The starting design is a helical minibinder of 63 residues directed at the Streptomyces addiction module toxin RelE, or possibly one domain of it. All structures and binding changes described here are computed predictions rather than laboratory observations.

Target sequence: MKGMVELYAVEAEPEVVSWMTGLIDRHHAHVDFAVGMLAEQVETLRGPYCKHLGGKTWELRFNLGTQAHRVSYWVAPGKRIVLLTHFRKTKMNEKAEVARAIAAQAACEARHAGEATHEYSRATKKGE

Starting binder sequence: MLTLFLRILQLAEENGVSPYIAMIRFRYIKVRARIKGEDSDENIIREFKKALKIYKKYGPENQ

The binder meets the target with its second and third helices. On helix 2, Tyr20 lies against target Leu7, Gly36, Ala39 and Glu40, Ile24 against target Val10 and Val35, and Tyr28 against target Met20, Thr21 and His28. Binder Arg25 forms a salt bridge with target Asp32 and a hydrogen bond to target His28. From helix 3, Tyr55 covers target Ala29, Asp32 and Phe33 and hydrogen-bonds to that same aspartate. Each mutant is made from, and compared with, the best design so far, called the template.

With Leu6Glu, the modelled complex seems far more tightly bound. The position is on binder helix 1, and neither side chain keeps a contact with the target. Elsewhere, binder Arg25 loses its hydrogen bond to target His28, so the contacts do not explain the gain, which may arise within the binder itself. This mutant becomes the template.

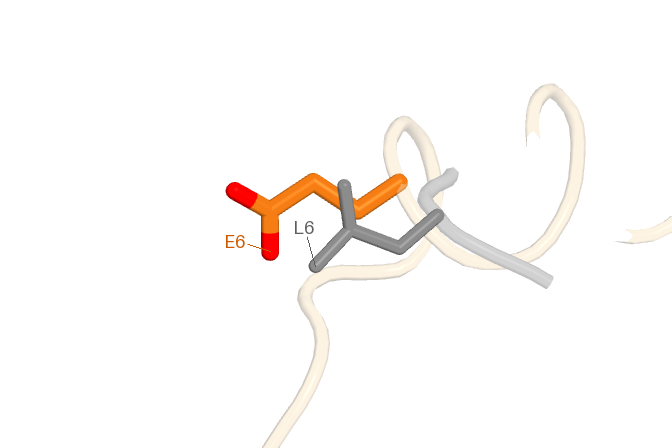
Leu6Glu is shown with the old side chain in gray and the new one in orange; target residues, blue in the close-ups, are too distant to be drawn here. Throughout, dashed lines are the polar contacts of just the one model drawn; only those that persist from model to model count as bonds in the text.

Tyr28His is a large predicted loss for binding. The tyrosine on binder helix 2 spans target Met20, Thr21 and His28, whereas the histidine mutant cannot be placed reliably on the target. A smaller, more polar ring probably covers this partly hydrophobic patch less well. The template keeps Tyr28.

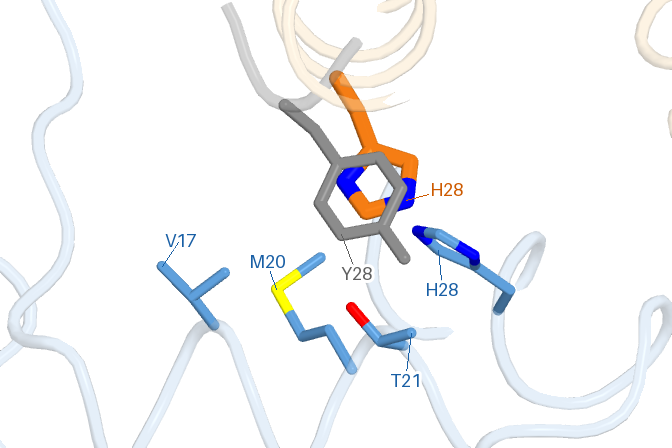
Binder Tyr28His is shown with target Val17, Met20, Thr21 and His28.

By the calculation, Tyr55Met appears to compromise binding severely. The swap removes the helix 3 ring that rests on target Ala29, Asp32 and Phe33, along with its hydrogen bond, and leaves the binding mode uncertain. Methionine is hydrophobic but flexible, and may be a poor substitute for a flat aromatic face. Tyr55 is retained.

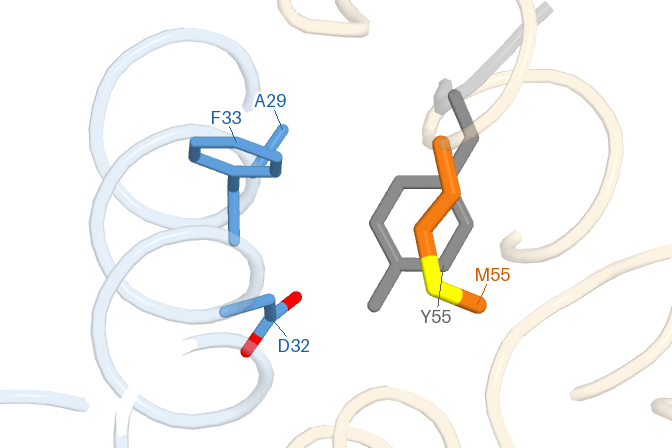
Tyr55Met is shown with target Ala29, Asp32 and Phe33.

It seems that Gln63Asp, when placed in the template, is very unfavorable to predicted binding. Neither residue at the binder's C-terminus holds a steady target contact, although binder Tyr28 loses touch with target Thr21. Extra negative charge could be unwelcome near a site bearing several acidic residues, but the contacts offer no direct explanation. The swap is dropped.

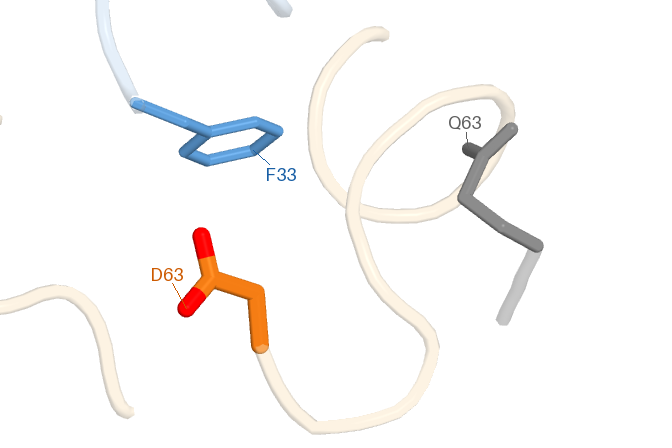
Gln63Asp is shown with target Phe33, the old binder being laid onto the new pose.

As far as binding the target goes, Arg25Lys is predicted to be strongly detrimental. In the template, this helix 2 arginine leans on target His28 and pairs with target Asp32; with lysine, no dependable arrangement emerges. Positive charge alone thus appears insufficient, perhaps because lysine lacks the reach and flat shape of the guanidinium group. Arg25 stays.

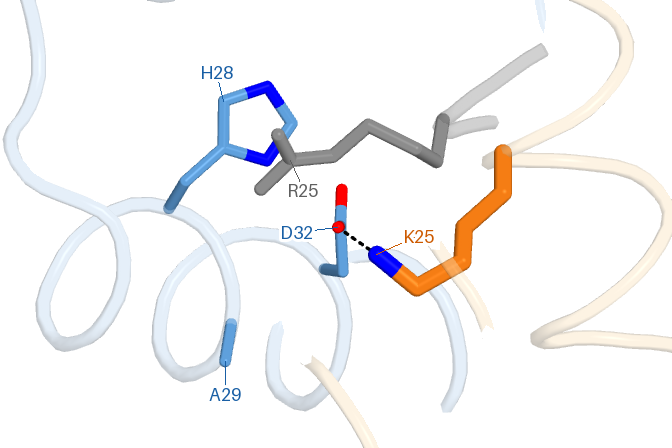
Arg25Lys is shown with target His28, Ala29 and Asp32.

For the Arg32Ile mutant, the computed verdict is an improved binder. The arginine on binder helix 2 rests against target Thr21, while isoleucine only grazes target Val17 and Thr21. A compact nonpolar side chain may suit this uncharged spot better than a long cation, though such light contact makes that explanation tentative. The template now carries Leu6Glu/Arg32Ile.

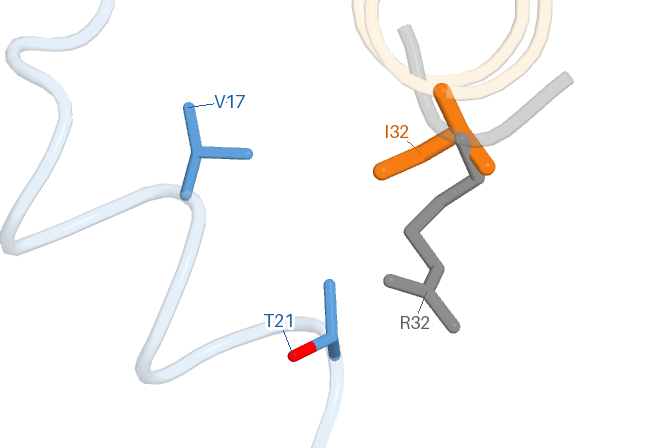
Arg32Ile is shown with target Val17 and Thr21.

With Arg25Ile, the predicted complex seems far more loosely bound. Isoleucine cannot reproduce the salt bridge to target Asp32, and the binder's position becomes uncertain. Whatever nonpolar surface it could offer target His28 apparently fails to compensate, and the template is unchanged.

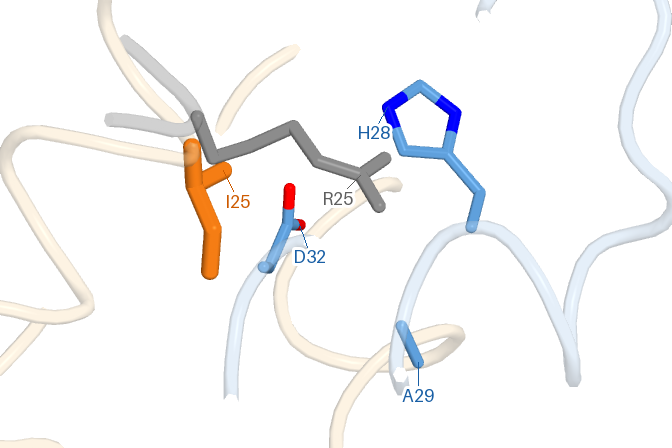
Arg25Ile is laid onto the earlier design's pose, with target His28, Ala29 and Asp32.

Arg25Thr is a large loss for computed binding. No trustworthy complex is obtained, so new contacts cannot be assigned. Threonine can form hydrogen bonds, but it is uncharged and presumably too short to engage target His28 and Asp32 as arginine does. The swap is not kept.

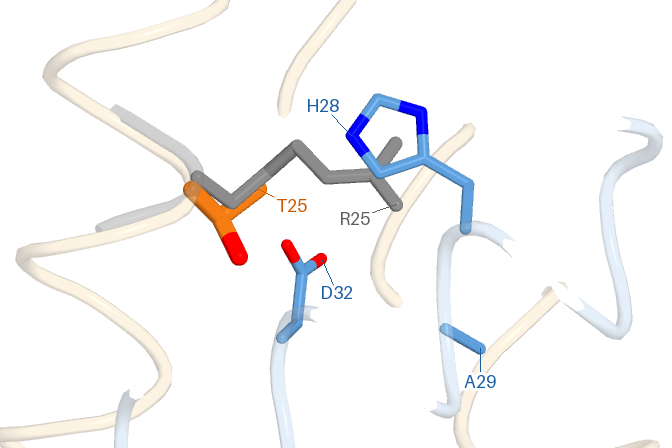
Arg25Thr is laid onto the earlier design's pose, with target His28, Ala29 and Asp32.

In the prediction, Arg25Gly appears to compromise binding greatly. Glycine leaves no side chain for target His28 or Asp32, and the binder finds no well-defined seat. It may also loosen helix 2, but the simplest reading of all the swaps here is that both the charge and the shape of arginine matter. Arg25 remains.

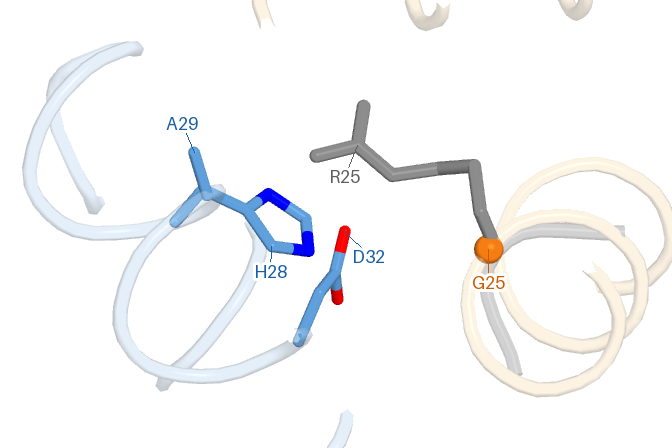
Arg25Gly is laid onto the earlier design's pose, with target His28, Ala29 and Asp32.

Placed in the template, Tyr55Ala seems highly unfavorable to modelled binding. A methyl group replaces the ring that covers target Ala29, Asp32 and Phe33, and the docking becomes unreliable. Since alanine suits helices well, lost interface is a likelier cause than damage to helix 3. The swap is set aside.

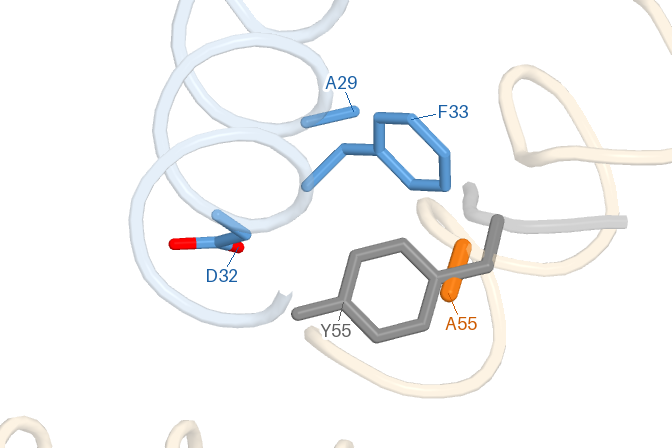
Tyr55Ala is shown with target Ala29, Asp32 and Phe33.

For binding to the target, Leu4Lys is expected to be severely detrimental. This leucine on binder helix 1 has no lasting target contact, yet the mutant cannot be positioned with confidence. The contacts do not account for this; one possibility is that a charged side chain disturbs the packing among the binder's own helices. Leu4 is retained.

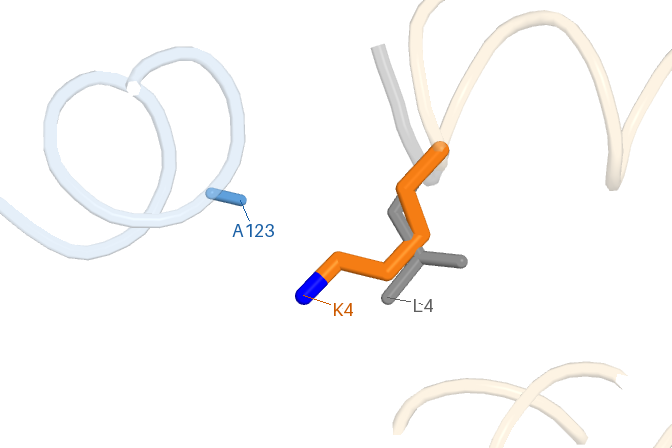
Leu4Lys is laid onto the earlier design's pose, with target Ala123.

The predicted verdict on Gln63Gly is an essentially equivalent binder. In the current template, the terminal glutamine brushes target His30. Glycine gives up that touch, and binder Tyr58 loses a contact with target Asp25. The glutamine therefore looks dispensable, suggesting that the Gln63Asp penalty comes from introducing aspartate. The template stays as it is.

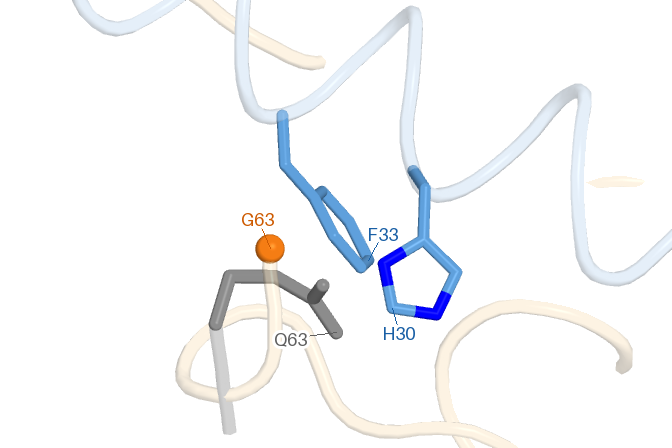
Gln63Gly is shown with target His30 and Phe33.

With Tyr28Leu, the computed complex seems much more loosely bound. Leucine keeps the contact with target Met20 but loses those with target Thr21 and His28. The binder shifts, and its Arg25 regains the hydrogen bond to target His28 without making up the deficit. Together with Tyr28His, this suggests that the patch needs a broad ring, which neither a smaller ring nor an aliphatic group replaces. Tyr28 stays.

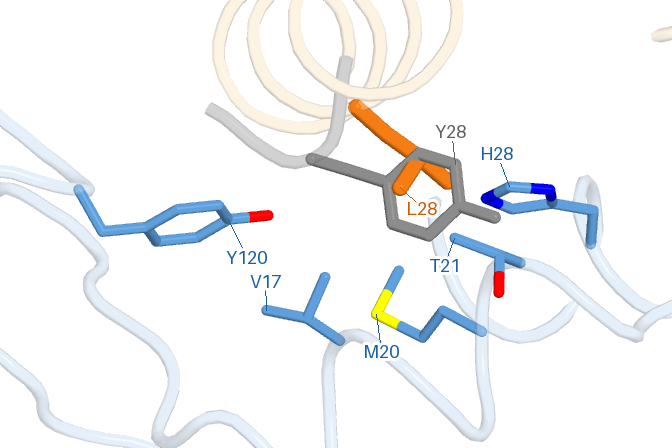
Binder Tyr28Leu is shown with target Val17, Met20, Thr21, His28 and Tyr120.

Tyr55His is a large loss for predicted binding. Histidine is aromatic and can donate a hydrogen bond, yet the mutant has no convincing placement over target Ala29, Asp32 and Phe33. As methionine and alanine also fare badly, the full size and shape of tyrosine seem to count. The swap is not carried forward.

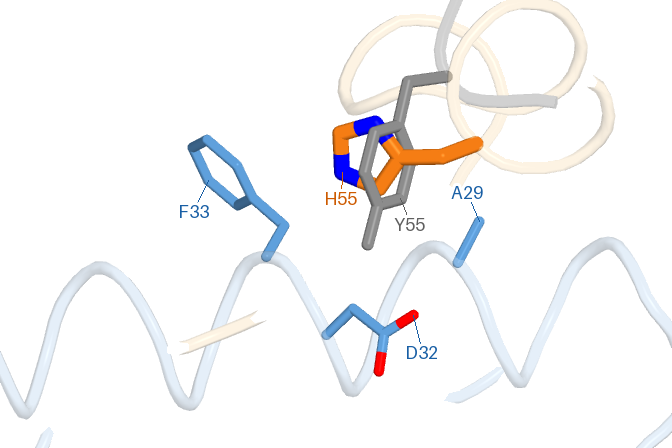
Tyr55His is shown with target Ala29, Asp32 and Phe33.

By the calculation, Ile24Phe appears to boost binding. Isoleucine on binder helix 2 reaches target Val10 and Val35; phenylalanine keeps both and adds target Met20, Asp32 and Leu83. The binder shifts, and its Ile21 and Arg25 each gain packing against target Asp32. The larger ring plausibly fills a mostly hydrophobic recess between the target's helices and strands that isoleucine only partly occupies. The template becomes Leu6Glu/Ile24Phe/Arg32Ile.

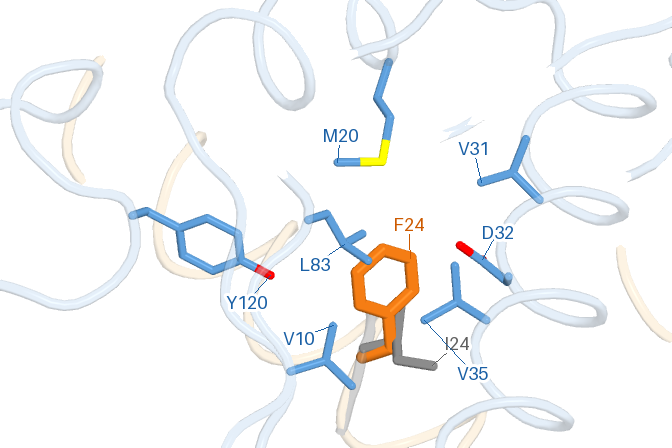
Ile24Phe is shown with target Val10, Met20, Val31, Asp32, Val35, Leu83 and Tyr120.

It seems that Asp39Leu, when placed in this template, is inconsequential for predicted binding. The position lies in a binder loop, and neither side chain engages the target steadily. That probably explains why trading a charge for a hydrophobic group matters so little. The template keeps Asp39.

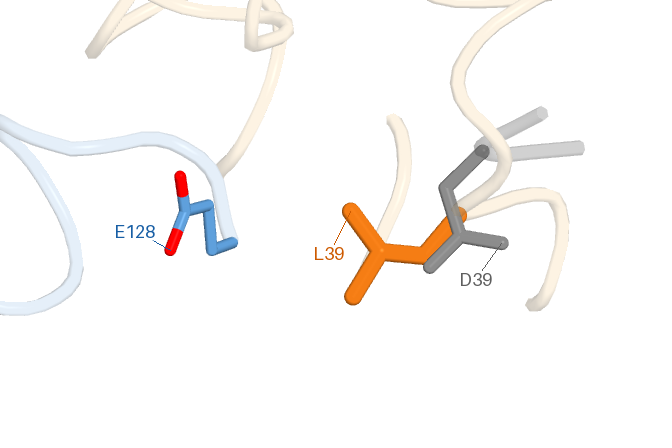
Asp39Leu is shown with target Glu128.

As far as modelled binding goes, Tyr20Gly is roughly neutral. The helix 2 ring that lies across target Leu7, Gly36, Ala39 and Glu40 is gone, and the glycine backbone instead hydrogen-bonds to that glutamate. In the shifted pose, binder Ser18 also bonds to target Glu40, while binder Pro60 and Glu61 meet target His30 and Phe33, respectively. These additions may offset the loss of both the ring and the hydrogen bond from binder Tyr55 to target Asp32. The swap is not adopted.

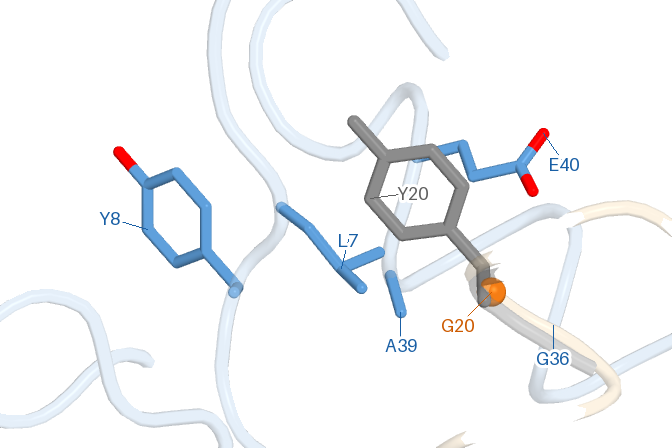
Tyr20Gly is shown with target Leu7, Tyr8, Gly36, Ala39 and Glu40.

For Ile35Ser, the computed verdict is a comparable binder. Isoleucine on binder helix 2 touches target Thr124, whereas serine has no regular partner. The pose shifts, bringing binder Val31, Pro60 and Glu61 against target Val17, His30 and Phe33, respectively. Binder Arg25 loses its packing against target Asp32, and binder Tyr55 loses its hydrogen bond to that residue and its contact with target Phe33. Gains and losses apparently balance, and Ile35 stays.

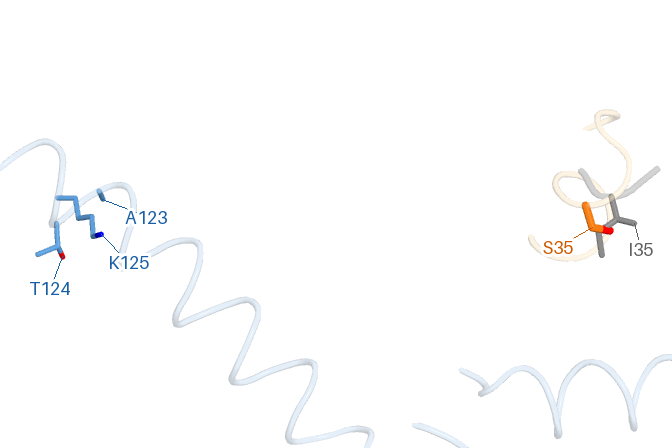
Ile35Ser is shown with target Ala123, Thr124 and Lys125.

With Arg27Met, the predicted complex seems about as tightly bound as before. The arginine on binder helix 2 lies against target Tyr120, while methionine only skims target Val10 and Ala12, and binder Met23 picks up target Ala9. This arginine forms no salt bridge with the target, which may be why it is easier to replace than binder Arg25. The template is unchanged.

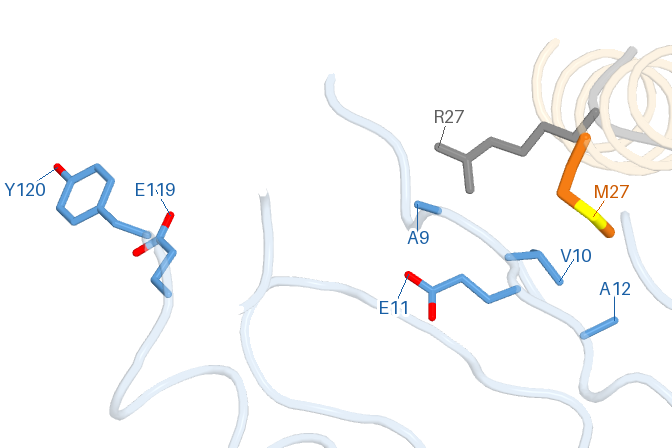
Arg27Met is shown with target Ala9, Val10, Glu11, Ala12, Glu119 and Tyr120.

The highest-ranked design of the series is Leu6Glu/Ile24Phe/Arg32Ile. It is predicted to bind far better than the starting design, and its interface is modelled with confidence.

Final binder sequence: MLTLFERILQLAEENGVSPYIAMFRFRYIKVIARIKGEDSDENIIREFKKALKIYKKYGPENQ

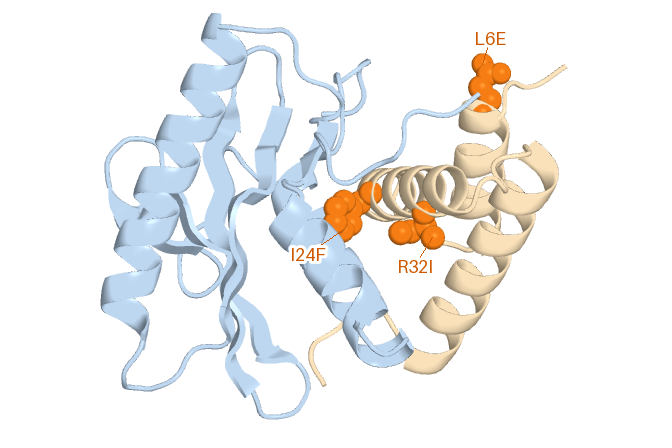
The whole final complex is shown with the target in pale blue, the binder in pale orange and the side chains that differ from the start as orange spheres.

The predictions favor an interface carried by binder positions 24, 25, 28 and 55. Position 24 does better with phenylalanine than isoleucine, reaching target Val10, Met20, Val35 and Leu83. Position 25 calls for arginine beside target His28 and Asp32, and even lysine is no substitute. Positions 28 and 55 call for tyrosine, the first over target Met20, Thr21 and His28 and the second over target Ala29, Asp32 and Phe33. At binder Tyr55 the ring may matter more than the hydrogen bond, which disappears in some mutants at no evident net cost.

Outside this core, the predictions prefer glutamate to leucine at binder position 6 and isoleucine to arginine at 32. They tolerate, one at a time, glycine at binder position 20 or 63, methionine at 27, serine at 35 and leucine at 39. They argue against lysine at binder position 4, aspartate at 63, replacing Arg25, and smaller or non-aromatic side chains in place of Tyr28 or Tyr55.